A binder for this site on prefoldin subunit 2 from Basidiomycota had to cover nonpolar patches on helices and neighboring strands while accommodating the charged and polar groups scattered among them. Burying a nonpolar surface is generally favorable, but burying a polar group costs its hydration unless a partner replaces the water.

Target sequence: MQTVASKIGELEAEADEHNLVLTTLQEALQEEPDRKCFRLIGGVLVERTVKDVVPALQTNRDGIRAAVQSLAEQYQNKEKEFETFKSEYQIRVVGRM

Starting nanobody (VHH) sequence: QVQLQESGGGLVQAGGSLKLSCTASGLIFSLFSFGWFRQIARKKREFVASIGPFGGTTNYLDSVKGRFIISRDDAKNTLYLQMNSLKPEDTAVYYCAAGFNDHGDRSDEYYLYWGQGTQVTVSS

Structure prediction before any mutation:
């Protein structure tokens, strides 16, 4: 039911959520790197510190953005293949006349 | 949505073997790093093994090195954990997890999508 474009949108929203949390934590990282954070990871509530959470969120955000880029490139290649096929079909039709 | 589903758990005698599977849907499998984690009763969930994208780096908990083998089959969208020489201490619920980190991180914080787990019970 879900298209590639809608999957890209969902991933972009997830990356933006990570970035928003990172923006919120930047001051705490500088001022209170050992401040406790509670996170829900895979259905389990875990206690971490700001200094441990920030690098993980950065990696996750950047990883999601890289996945978006990969999906977008694959989508663009598929579109180019279709346009090439259309051009070749149009040339064949005209040449028969 | 990304969905991960573990299978292959069960009851096995000490010294025996099991092979766990984890199937993934919803995203391109080859972009993920994967990890196996386990929840031993009354203990914190712990890292077991991880594998990076492109058949890359593998990592193992020291106590399972040489006994467990993580692998992935990107064509079948399936992650595996071959568990040999099983001990009662390996009794746990085993979870697969997926993330976009580039080397198969040991920390659960680097994994975005998680399965519901499969029980492995090793009797003495």
């Amino acid at each position: 039911m879900q298209t590639v474009a809608s999957k890209i949108g969902e991933l972009e929203a997830e990356a933006d959520e990570h970035n928003l949390v990172l923006t919120t934590l930047q001051e705490a990282l500088q001022e209170e790197p050992d401040r406790k954070c509670f996170r829900l990871i895979g259905g389990v509530l875990v206690e971490r510190t700001v200094k441990d959470v920030v690098p993980a969120l950065q990696t996750n955000r950047d990883g999601i953005r890289a996945a978006v880029q990969s999906l977008a490139e694959q989508y663009q290649n598929k579109e180019k293949e279709f346009e090439t096929f259309k051009s070749e079909y149009q040339i064949r039709v005209v040449g028969r006349m | 949505q990304v969905q991960l589903q573990e299978s292959g758990g069960g009851l096995v005698q000490a010294g025996g073997s099991l092979k766990l599977s984890c199937t993934a849907s919803g995203l391109i499998f080859s972009l993920f790093s994967f990890g196996w984690f386990r929840q031993i009763a009354r203990k914190k969930r712990e890292f077991v093994a991880s594998i990076g994208p492109f058949g890359g780096t593998t990592n193992y908990l020291d106590s399972v090195k040489g006994r467990f083998i993580i692998s992935r089959d990107d064509a079948k969208n399936t992650l595996y954990l071959q568990m040999n020489s099983l001990k009662p201490e390996d009794t746990a619920v085993y979870y697969c997890a997926a993330g976009f980190n580039d080397h198969g991180d040991r920390s659960d914080e680097y994994y975005l999508y998680w399965g519901q787990g499969t029980q492995v019970t090793v009797s003495s």

Residues were numbered sequentially along each chain, without an antibody numbering scheme. All structures and binding outcomes were computed, and none was tested experimentally.

In the starting model, the binder's CDR1 lay against the helical surface around target A67, S70 and L71. CDR3 reached from target E14 and I64 to the strand residues I41 and R48, while framework residues R45 and W114 met the target around I41 and G42. Each candidate carried one or two swaps in the binder and was compared with the working design, the best obtained up to that point.

The first candidate, Y110W/Y113A in CDR3, was strongly disfavored by the calculation. Binder Y110 had rested against target P55, A56 and T59, and binder Y113 had hydrogen-bonded to target E14. The swaps enlarged one ring and removed the other along with its hydroxyl. The complex could not be modelled reliably, and neither swap could be blamed individually.

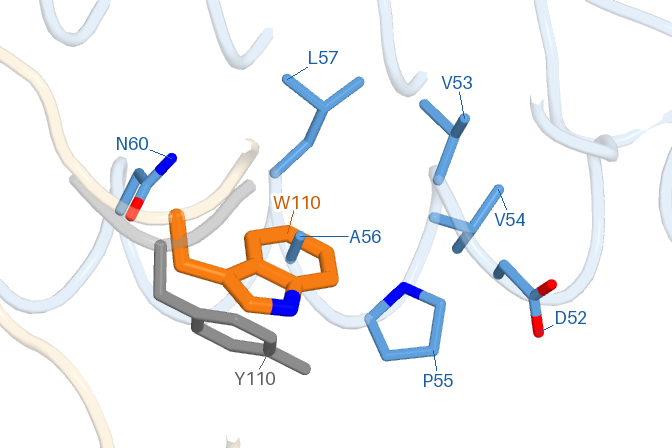
Y110W is overlaid on the earlier design's pose near target P55, A56 and N60, with the old side chain gray, the new one orange and target residues blue. Throughout, dashed lines are the polar contacts of just the one model drawn; only those that persist from model to model count as bonds in the text.

In CDR1, I28L/L31H was predicted to be beneficial. Binder I28 had touched target L71, whereas leucine also reached K7 and L11. Histidine at position 31 preserved the contacts with target A67 and S70 and added a hydrogen bond to S70. Broader nonpolar contact and a partner for the serine could each have helped, but their contributions were not separated. Both swaps entered the working design.

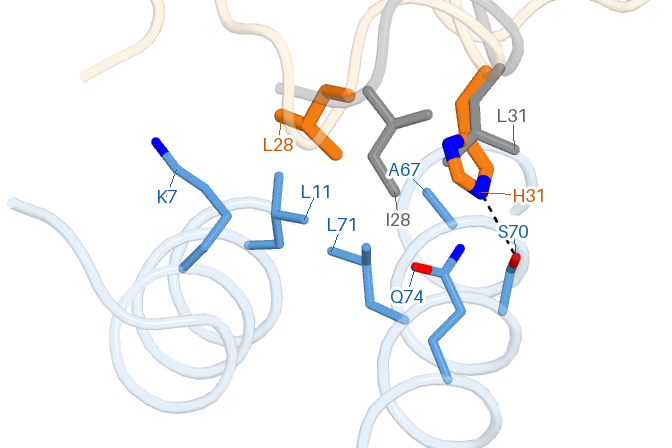
I28L and L31H are shown with target K7, L11, A67, S70 and L71.

With L112N in CDR3, predicted affinity fell. The binder's leucine had contacted target N60 and I64, and asparagine retained only N60. A polar amide of similar size was probably a poor substitute for leucine against the hydrocarbon side chain of I64, so L112 was kept.

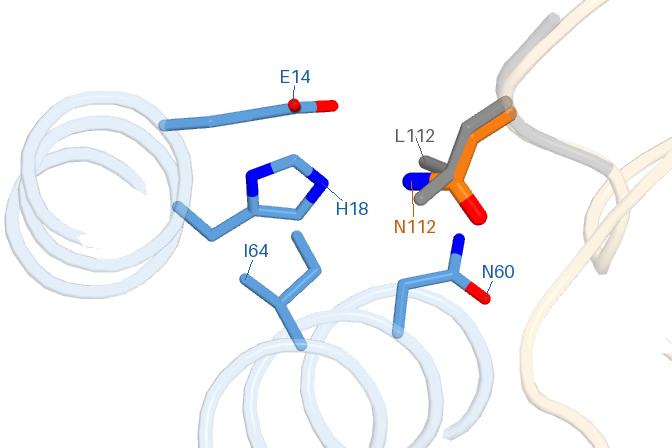
L112N is shown beside target N60 and I64.

F100M/L112F, also in CDR3, had a large negative predicted effect. Binder F100 had covered target L11, G63, I64 and A67, with binder L112 sharing I64. No dependable arrangement emerged for the new pair. Both replacements were hydrophobic, which suggested that nonpolar character alone was insufficient in at least one of these positions.

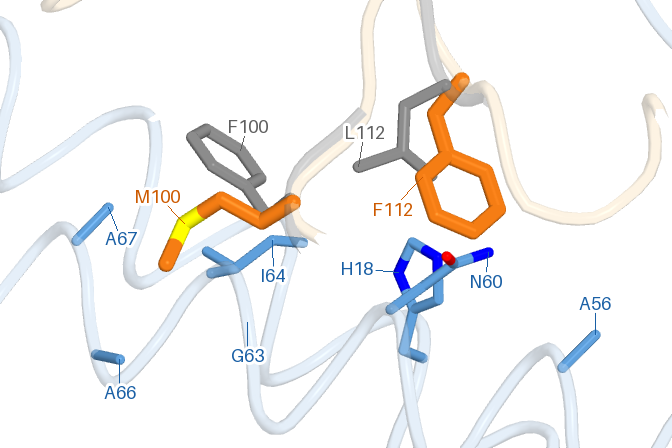
F100M and L112F are superimposed on the earlier pose near target N60, G63, I64 and A67.

The next candidate, F100W/Y110F, was much less likely to bind, by the model. It enlarged the binder ring over target G63, I64 and A67 and removed the hydroxyl from the ring beside target A56 and T59. Although both positions remained aromatic, the binder's placement became uncertain, leaving the roles of added bulk and the missing hydroxyl unresolved.

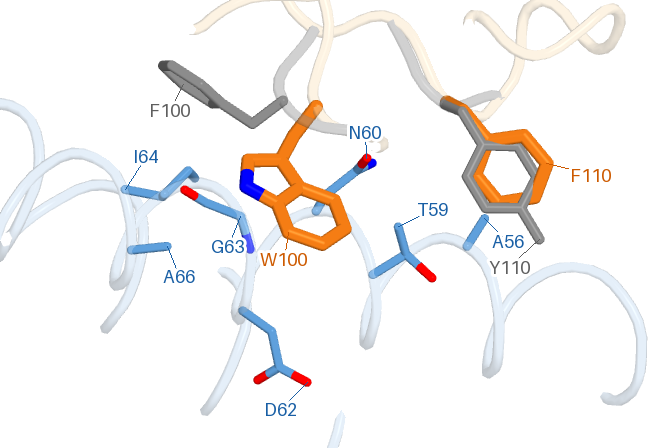
F100W and Y110F are laid over the earlier pose alongside target A56, T59, G63 and I64.

Predicted affinity dropped sharply with F100P/D108E. Proline removed the binder's aromatic contact with the helical surface and would have restricted the CDR3 backbone. Glutamate kept the charge of binder D108, which had touched target I41 and formed a salt bridge with R48, but lengthened the side chain. Without a credible model of the complex, the fate of that bridge was unknown.

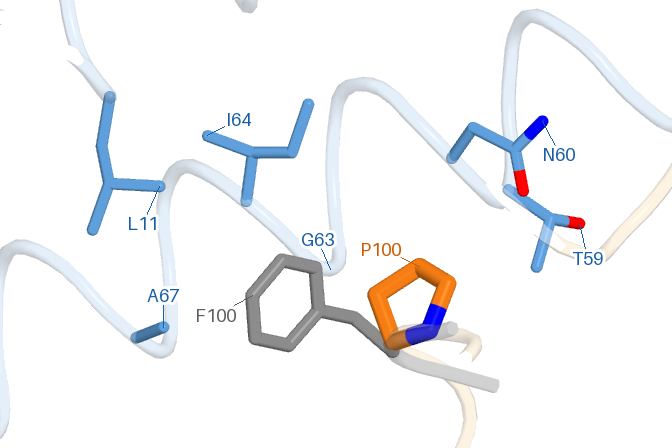
F100P is placed on the earlier pose among target L11, G63, I64 and A67.

L28W/L112D was predicted to be strongly deleterious. Binder L28 had contacted target K7, L11 and L71, and binder L112 had contacted N60 and I64. The variant could not be positioned with any certainty. A carboxylate beside I64 would be costly to bury, consistent with the asparagine result, although the bulky tryptophan could also have contributed.

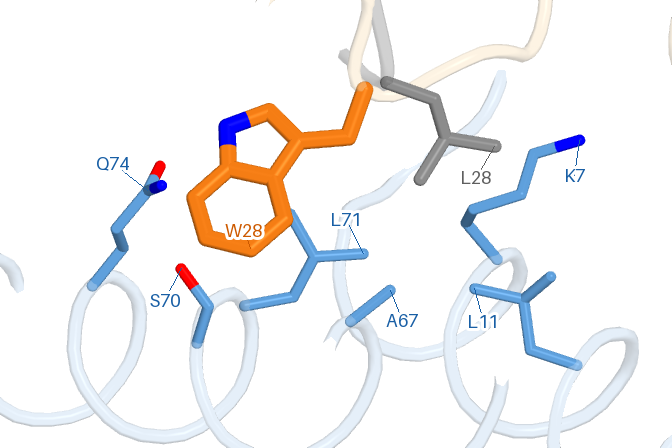
L28W is overlaid on the earlier pose near target K7, L11 and L71.

The CDR1 swap L27K was predicted to be neutral. The binder's leucine had lain against target K7, while lysine met V4 instead. Exchanging one contact for another with little consequence suggested some tolerance at this position. L27 remained in the working design.

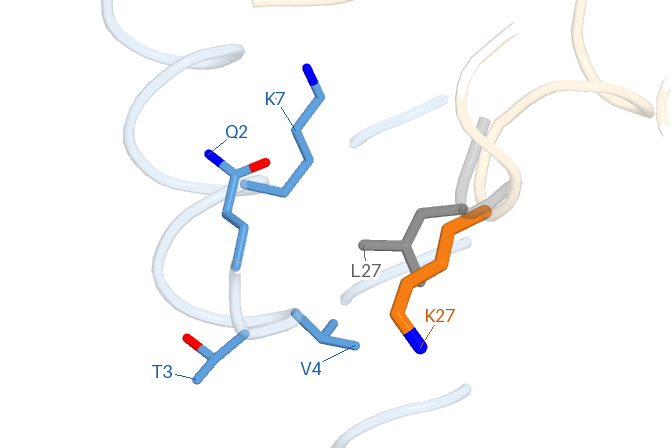
L27K is shown with target V4 and K7.

For Y110Q, the predicted effect was large and negative. The binder's tyrosine had touched target A56 and T59, but glutamine kept only A56. The backbone hydrogen bond from neighboring binder E109 to target N60 also disappeared. The ring therefore appeared both to cover the helix and to help position the adjacent CDR3 backbone.

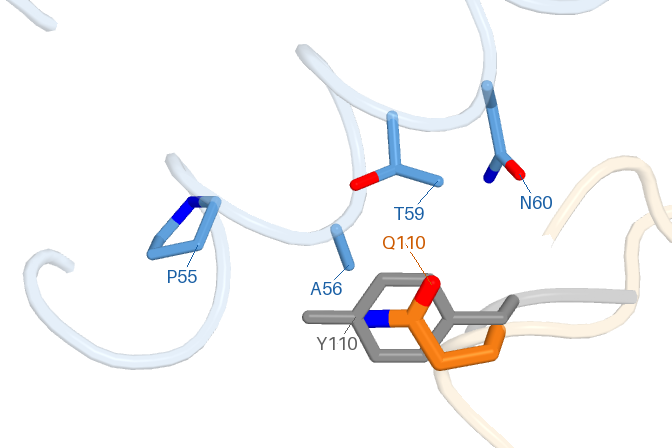
Y110Q is shown against target P55, A56, T59 and N60.

The calculation heavily disfavored F100G. Glycine removed the entire binder side chain that had spanned target L11, G63, I64 and A67, and no trustworthy complex was obtained. This single swap showed that the modelled interface depended on F100. Small residues such as G63 and A67 leave room for a flat ring to approach a helix closely, so lost coverage was a likely cause, perhaps compounded by greater loop flexibility.

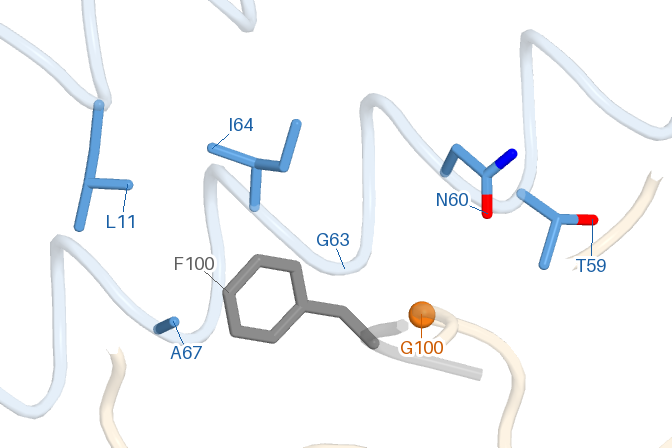
F100G is shown with target L11, G63, I64 and A67.

Y110P made binding far less likely, by the model. The binder's tyrosine contacts with target A56 and T59 gave way to an unresolved interface. Proline lacks both a broad aromatic face and a backbone NH, so it may have reduced contact while also distorting the loop.

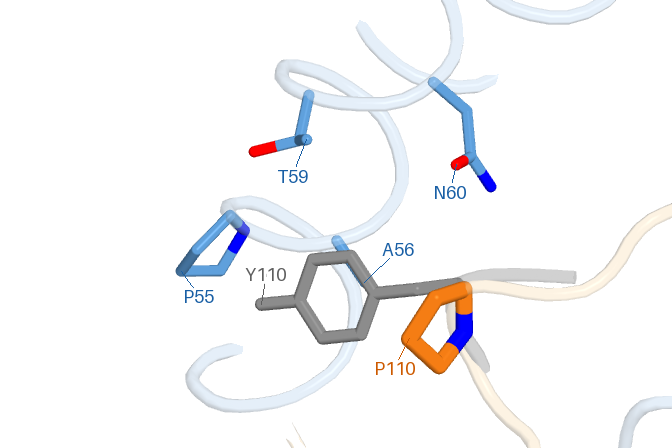
Y110P is shown near target P55, A56, T59 and N60.

On its own, L28W lowered predicted affinity. Binder W28 touched the same target residues as leucine, namely K7, L11 and L71, so the contacts did not explain the decline. The loss was smaller than with L28W/L112D, implying that aspartate had added to the penalty in that pair. L28 was retained.

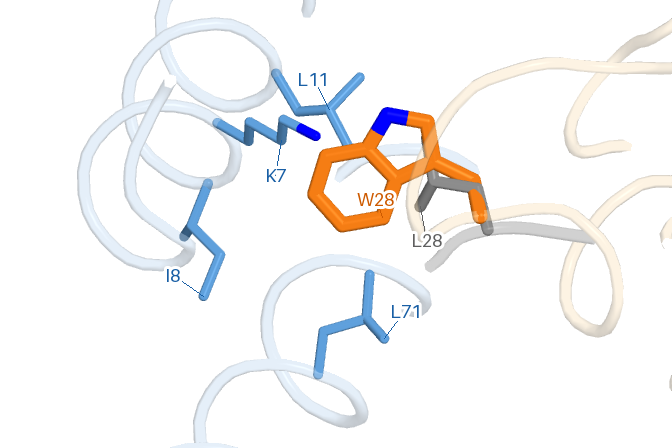
L28W is shown among target K7, I8, L11 and L71.

E109L in CDR3 was favored by the calculation. The binder's glutamate had contacted target R48 and A56 and formed a salt bridge with R48. Leucine gave up the bridge but kept both contacts, added I41, D52 and V53, and preserved the backbone hydrogen bond to target N60. Covering I41, V53 and the aliphatic portions of the charged residues apparently outweighed the lost ion pair, perhaps because binder D108 still paired with R48. L109 joined the working design.

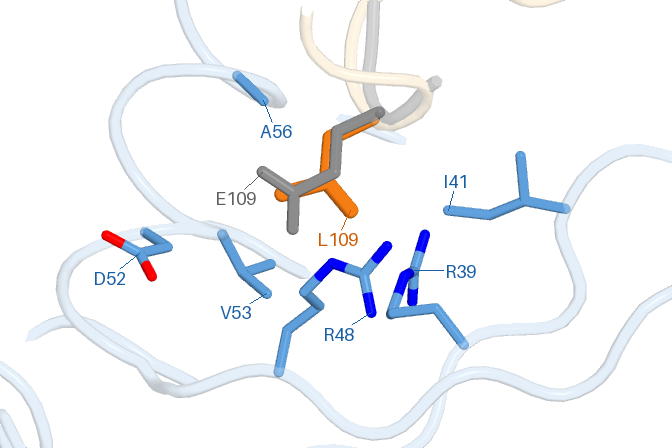
E109L is shown with target I41, R48, D52, V53 and A56.

In this new background, Y110S was predicted to be highly deleterious. Binder Y110 had lain across target P55, A56 and T59, whereas the serine variant had no well-defined bound position. Retaining a hydroxyl on a much shorter side chain was insufficient, in keeping with the inference that the ring mattered.

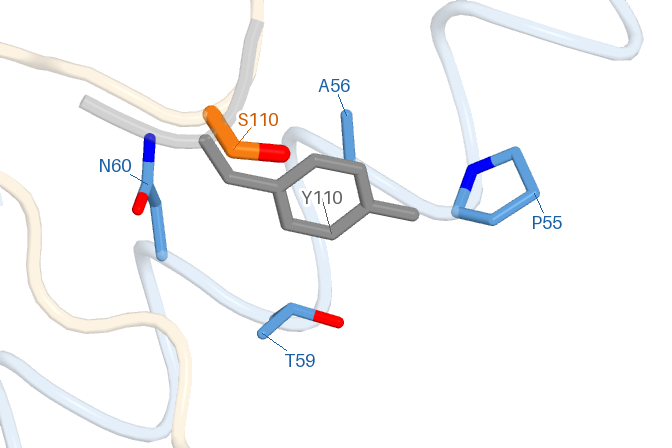
Y110S is shown beside target P55, A56, T59 and N60.

Predicted affinity fell with L28V. The binder's leucine had contacted target L11 and L71, but valine maintained no consistent contact. Binder Q1 also lost its backbone hydrogen bond to target E10, and binder H31 lost its close packing with target S70. Valine was probably too short to seat this part of the binder, although the tryptophan result indicated that size alone was not enough.

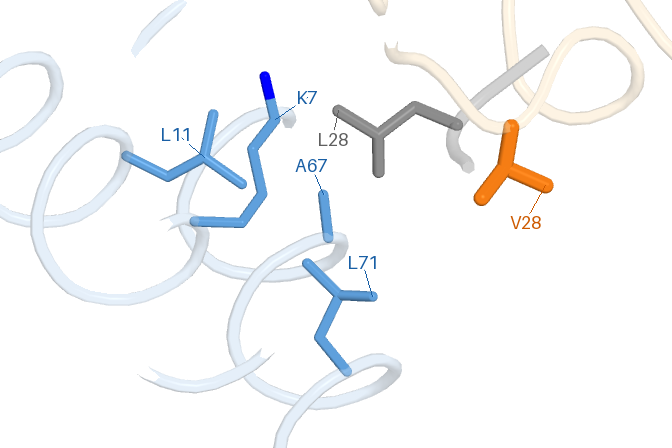
L28V is shown with target K7, L11, A67 and L71.

L28M/L109R was strongly disfavored by the calculation. Methionine replaced the branched binder side chain facing target L11 and L71, while arginine replaced the leucine lodged among target I41, R48, D52, V53 and A56. No reliable complex resulted. A positive charge near R48 and a largely nonpolar patch was a plausible liability despite the nearby D52, but its effect could not be separated from that of methionine.

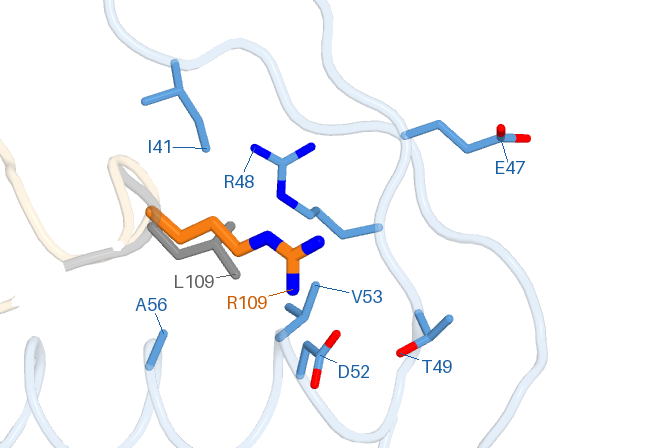
L109R is superimposed on the earlier pose near target I41, R48, D52 and V53.

The best design overall carried I28L/L31H/E109L. Its interface was modelled with confidence, and it was predicted to be much more likely to bind than the starting nanobody.

Final sequence: QVQLQESGGGLVQAGGSLKLSCTASGLLFSHFSFGWFRQIARKKREFVASIGPFGGTTNYLDSVKGRFIISRDDAKNTLYLQMNSLKPEDTAVYYCAAGFNDHGDRSDLYYLYWGQGTQVTVSS

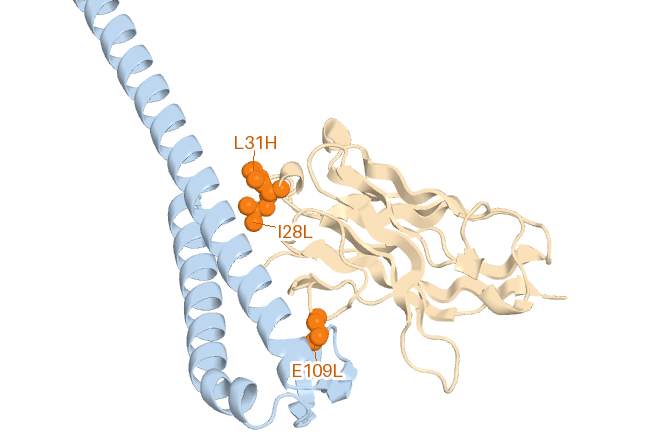
The whole final complex is shown with the target pale blue, the binder pale orange and the side chains that differ from the start as orange spheres.

Taken together, the predictions favored closely fitted nonpolar side chains supported by selected polar contacts. In CDR3, they favored phenylalanine at binder position 100 over target G63, I64 and A67, and tyrosine at 110 against target P55, A56 and T59. Leucine was preferred at 109, by target I41 and V53, and at 112, by target I64. In CDR1, the favored combination was leucine at 28, facing target L11 and L71, with histidine at 31 hydrogen-bonded to target S70. Position 27 accepted either leucine or lysine.

The final model also included binder D108 paired with target R48, binder Y113 hydrogen-bonded to target E14, and framework contacts from Q1 to target E10 and from R45 and W114 to target I41 and G42. None of these was tested in isolation. The predictions argued against removing the ring at binder position 100 or 110, placing a polar side chain at 112, or departing from leucine at 28 toward either valine or tryptophan. At 109, they favored hydrophobic coverage even at the cost of a salt bridge.